Side-chain changes in a minibinder for a MerR family regulator

The target is a MerR family transcriptional regulator from Methylocella, possibly just one domain of it: MDTHLARTSGGRGDTSLEEARRKSSPCERPPPAPACTIRDMARDFGVSIRALRFYEDRGLLSPKRQGATRLYGARERRNLKMILKGKQLGFTLAEISAMLASQSELLEADTSDLEMALPPEQIIAQIGFLERQRKELDAAIVELRKAHCRLVETSFLGATA

The starting binder has 63 residues: MSELDERRRRDAEEDVRFILRWMKENGFPPEAISEFLELAESILSRPSFYRNLEDYFFEKFIN

The site includes a nonpolar patch around the target's A51, F54, Y55 and L93, bordered by charged residues such as R50, D57, R58, K87 and E95. The binder meets it mainly with its first and third helices. All structures and outcomes here are model predictions, not experimental results.

Each variant is made from, and compared with, the current lead, initially the starting binder. Changed positions are always the binder's, and the residues they touch are the target's.

The first variant changes R to E at position 46, a loop residue without steady contact, and F to W at position 58, where the third helix rests on A51, F54 and Y55. Would it bind better or worse than the current lead? Neither; predicted binding is about the same, so the lead stays. W58 keeps A51 and F54 but loses Y55, suggesting that a larger ring is tolerated without an evident gain.

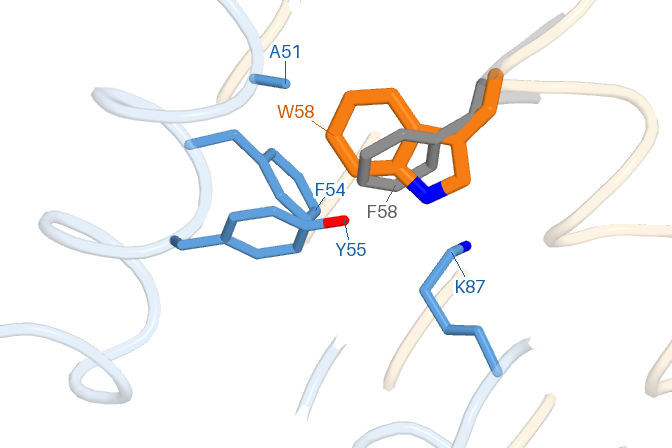
F to W at position 58 near target A51, F54 and Y55, with the old side chain gray, the new one orange and target residues blue. In every panel, a dashed line is a polar contact in that particular model; some don't hold up in repeat predictions, and the text doesn't count them.

R8, in the first helix, touches T92, forms a salt bridge with E95 and hydrogen-bonds to Q126; the loop residue R51 lies against G90. Is R to Q at position 8, with R to I at position 51, neutral for binding? No, it is predicted to be detrimental. Q8 touches only F129, and I51 has no steady partner. Losing the positive charge beside E95 is a plausible cause.

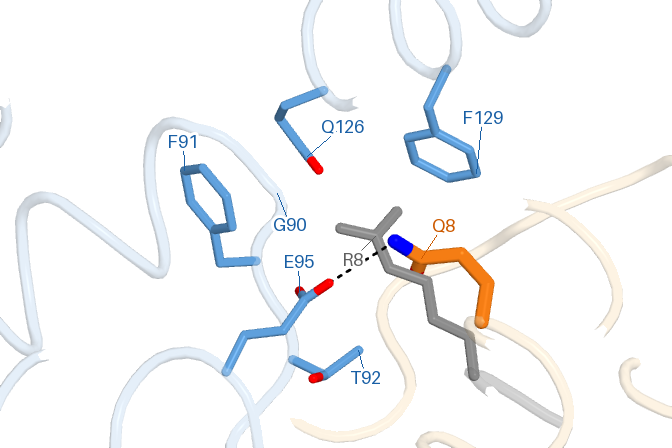
R to Q at position 8, with target T92, E95, Q126 and F129.

The binder's F18, in the first helix, lies across F54, D57 and R58. What would you expect from F to D at position 18, plus R to Q at position 51 beside G90? Probably much weaker binding, the prediction says. Q51 keeps G90 and adds F129. D18 pairs with R58 but leaves F54 and D57, and a salt bridge seems a poor substitute for the ring's broad contact.

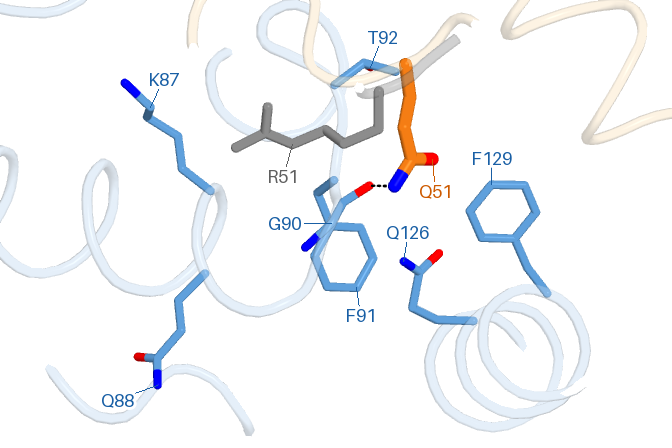
R to Q at position 51, with target G90 and F129.

L4 only grazes E95 and A125. Does L to N at position 4, with R to Y at position 51 beside G90, enhance binding? No, predicted binding is essentially unaltered. N4 remains marginal and Y51 moves to Q133, so arginine appears dispensable at 51.

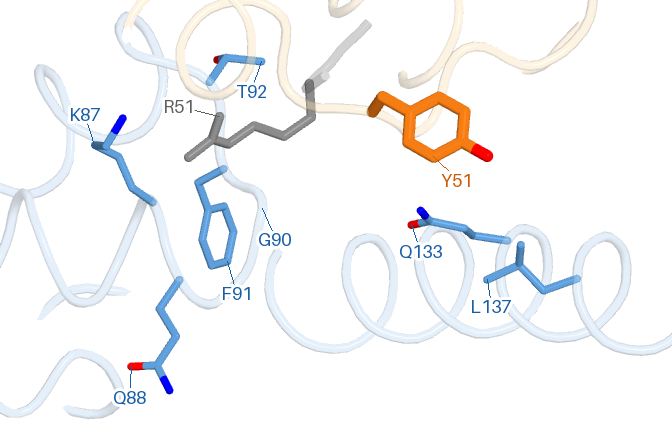
R to Y at position 51, with target G90 and Q133.

The binder's F57, in the third helix, sits against F54, while its terminal N63 brushes S48. Is F to W at position 57, with N to L at position 63, beneficial, detrimental or neutral? Detrimental, by prediction. W57 still meets F54, and L63 has no steady partner. The bigger ring may fit less well, though the contacts do not explain the decline.

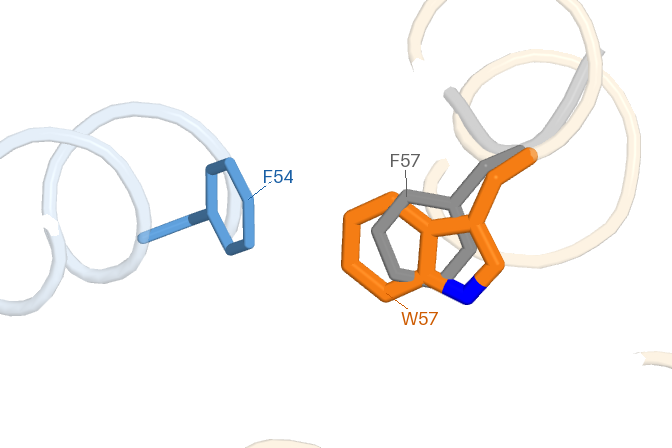
F to W at position 57, with target F54.

The loop residue F49 rests on Q133 and E136. Does F to L at position 49, with F to Y at position 57 against F54, make the binder stick better? No, modelled binding gets worse. Y57 keeps F54, but L49 loses both partners. Either the lost loop contact or the added hydroxyl could be responsible.

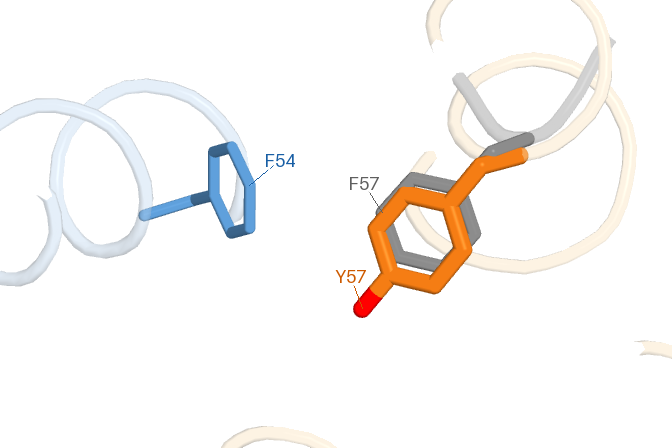
F to Y at position 57, with target F54.

D11 touches A94, and the binder's F58 covers A51, F54 and Y55. Would D to F at position 11, with F to L at position 58, bind better or worse? Worse, in the prediction. L58 keeps all three partners, and F11 touches T92, A94 and E95, but the binder's R7 loses its salt bridge to E95. Bulk at 11 may disturb that pairing, or leucine may fill the patch less fully.

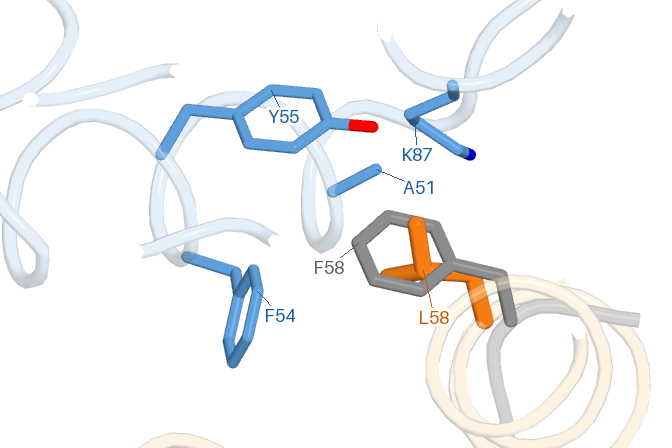
F to L at position 58, with target A51, F54 and Y55.

The binder's E54, in the third helix, touches L93 and hydrogen-bonds to its backbone. I62 touches R50 and A51 and makes a backbone hydrogen bond to S48. Is E to K at position 54, with I to V at position 62, neutral? Yes, it is predicted to be neutral. V62 keeps the same contacts, and K54 bonds to the F91 backbone instead. That a charge reversal is tolerated suggests this glutamate contributes little.

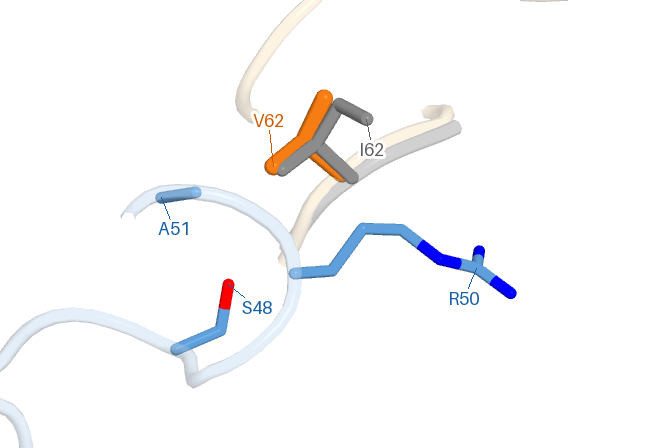
I to V at position 62, with target S48, R50 and A51.

S2 has no steady partner, whereas W22, in the first helix, lies on R50, F54 and D57 and hydrogen-bonds to D57. What should S to Y at position 2, with W to H at position 22, do to binding? Probably weaken it, according to the model. Y2 reaches R132, and H22 keeps F54 and the hydrogen bond, but the smaller ring covers less of the target, which may be the cost.

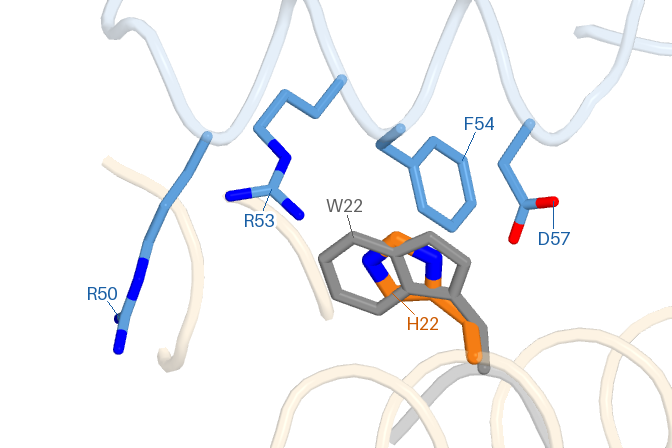
W to H at position 22, with target R50, F54 and D57.

Does R to N at position 46, which lacks a steady partner, together with E to D at position 54, beside L93, enhance binding? Yes, predicted binding improves, and this variant becomes the current lead. N46 still has no steady contact. D54 keeps touching L93, hydrogen-bonds to Y55 and forms a salt bridge with K87. The shorter acid probably places its charge better, although the two changes are not tested separately.

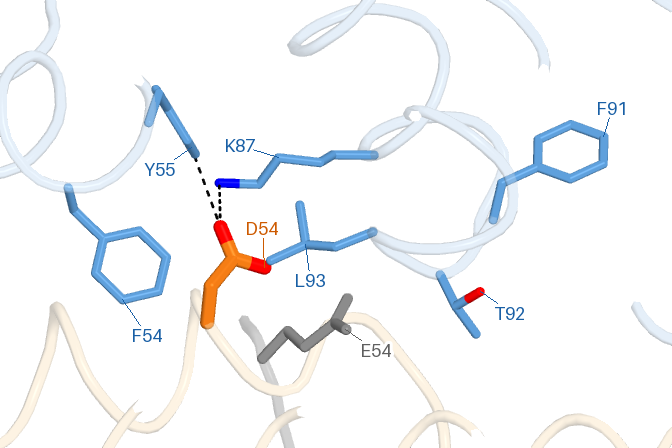
E to D at position 54, with target Y55, K87 and L93.

In this lead, R8 contacts T92, E95 and Q126, and the binder's D15 pairs with R58. Which label fits R to K at position 8, with D to L at position 15: beneficial, detrimental or neutral? Beneficial, by prediction, and both changes are carried forward. K8 keeps the E95 salt bridge and Q126 hydrogen bond, adding F129 and a bond to the G90 backbone. L15 settles against L93, while the binder's E14 takes over the pairing with R58. The gain may come from adding nonpolar contact without sacrificing either charge pair.

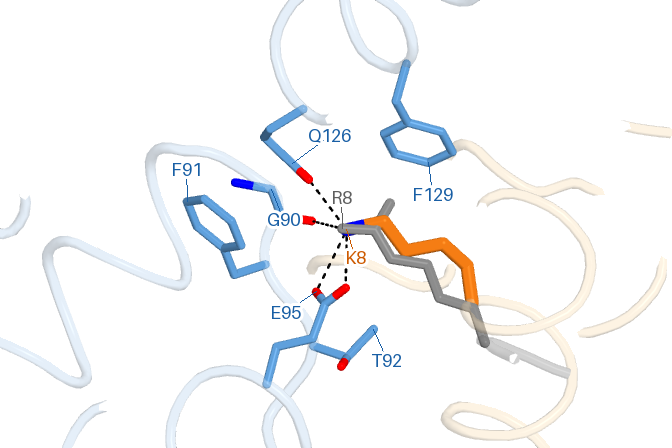
R to K at position 8, with target G90, E95, Q126 and F129.

D5 forms a salt bridge with R132. Does D to S at position 5, with F to L at position 57 against F54, make the binder stick better? No, predicted binding is much worse. S5 only skims R132, and L57 loses F54. A charge pair and an aromatic contact disappear together, and either could matter.

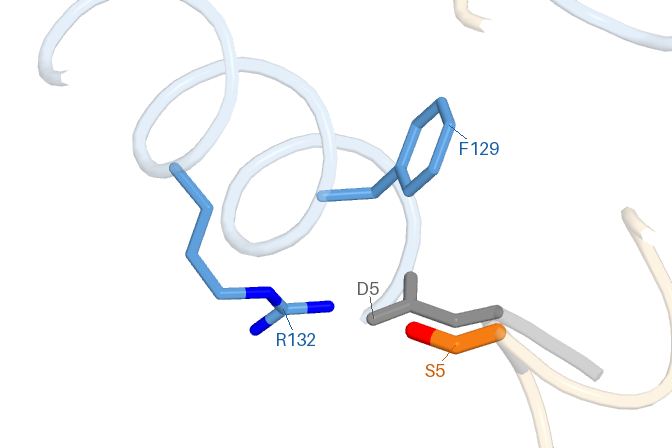
D to S at position 5, with target F129 and R132.

W22 now touches F54 and D57, and the binder's D55 pairs with K87. Would W to K at position 22, with D to W at position 55, bind better or worse? Far worse, the model predicts, and the binder shifts on the target. K22 pairs with D57 but leaves F54. W55 touches K87 and L93 and bonds to the F91 backbone, but cannot form a salt bridge. These new contacts apparently fail to replace the old ones.

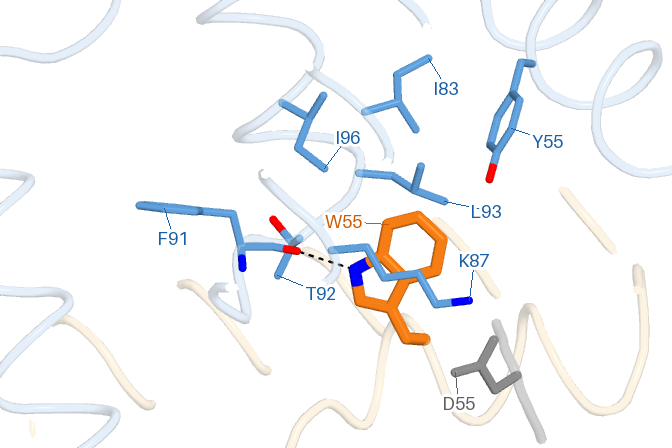
D to W at position 55, with the old binder laid onto the new pose, near target K87, F91 and L93.

Is D to Y at position 5, the partner of R132, neutral when combined with F to K at position 18, over F54, D57 and R58? No, it is predicted to be strongly detrimental, and the binder moves. Y5 has no steady contact, and K18 gives up the ring's packing while bringing a positive charge near R58, which probably repels it.

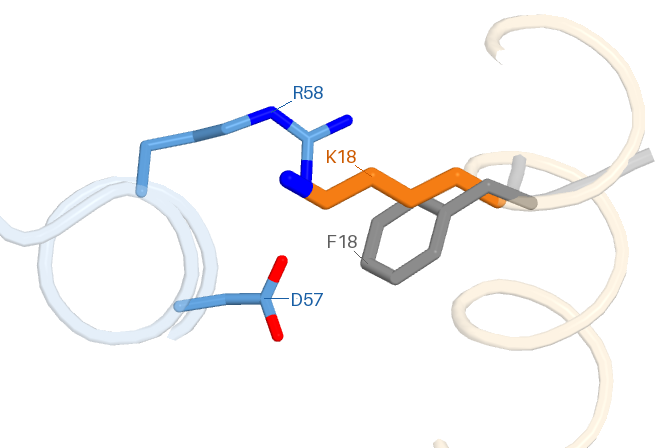
F to K at position 18, with the old binder laid onto the new pose, near target D57 and R58.

The binder's S48 just grazes Q133. What would you expect from S to R at position 48, with F to T at position 58 over A51, F54 and Y55? Probably weaker binding, as modelled. R48 makes only glancing contacts, and T58 leaves the patch, merely brushing K87. Threonine is likely too small and polar to cover that surface.

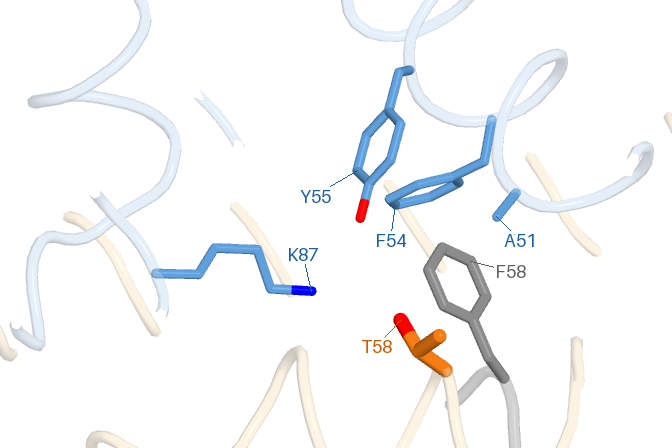
F to T at position 58, with target A51, F54, Y55 and K87.

The binder's D54 engages Y55, K87 and L93. Does D to Q at position 54, with F to D at position 18 over F54, D57 and R58, enhance binding? No, predicted binding falls sharply. Q54 trades Y55 and K87 for backbone bonds to F91 and L93, and D18 again holds only R58. The earlier large decline with D18 suggests the missing ring explains much of this one.

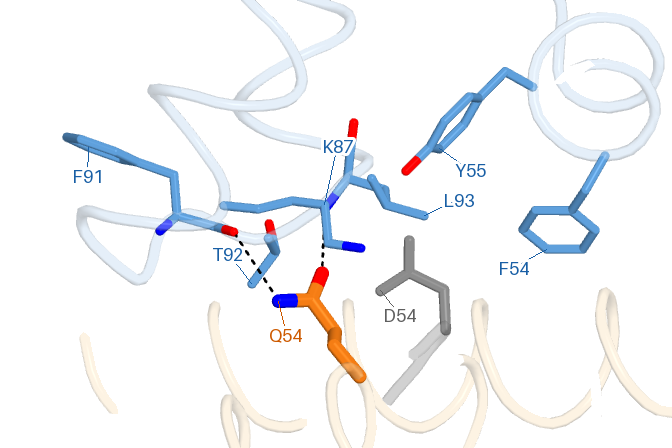
D to Q at position 54, with target Y55, K87, F91 and L93.

Take the same two residues, with the same partners. Is F to L at position 18, with D to E at position 54, beneficial, detrimental or neutral? Strongly detrimental, in the prediction. E54 retains the Y55 hydrogen bond and K87 salt bridge, whereas L18 touches only R58. Being nonpolar seems insufficient at 18, though the longer acid may share the blame.

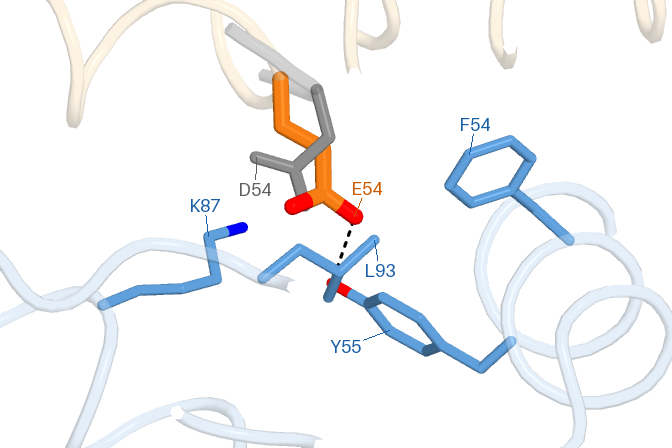
D to E at position 54, with target Y55, K87 and L93.

The best design overall carries R to K at position 8, D to L at position 15, R to N at position 46 and E to D at position 54. It is predicted to bind far better than the starting binder, with a confidently modelled interface.

Its sequence is: MSELDERKRRDAEELVRFILRWMKENGFPPEAISEFLELAESILSNPSFYRNLDDYFFEKFIN

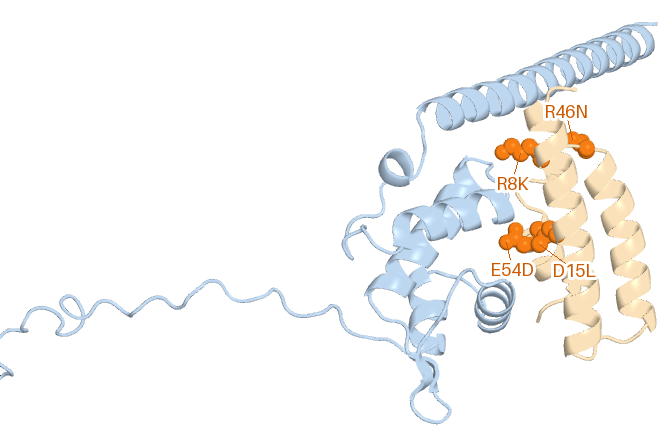
The final complex, with the target pale blue, the binder pale orange and side chains that differ from the start as orange spheres.

Because changes come in pairs, conclusions about single positions remain inferences. The predictions favor aromatic residues around the target's F54: phenylalanine at binder positions 18, 57 and 58, with tryptophan tolerated at 58, and tryptophan at 22. They also favor leucine at 15 against the target's L93.

Around that core, they favor matched charges: lysine at binder position 8 for the target's E95, aspartate at 54 and 55 for its K87, and aspartate at 5 for its R132. Binder positions 46, 51 and 62 show some tolerance. The changes to avoid are shrinking the core rings, exchanging them for charged residues even when a salt bridge results, and enlarging the ring at 57.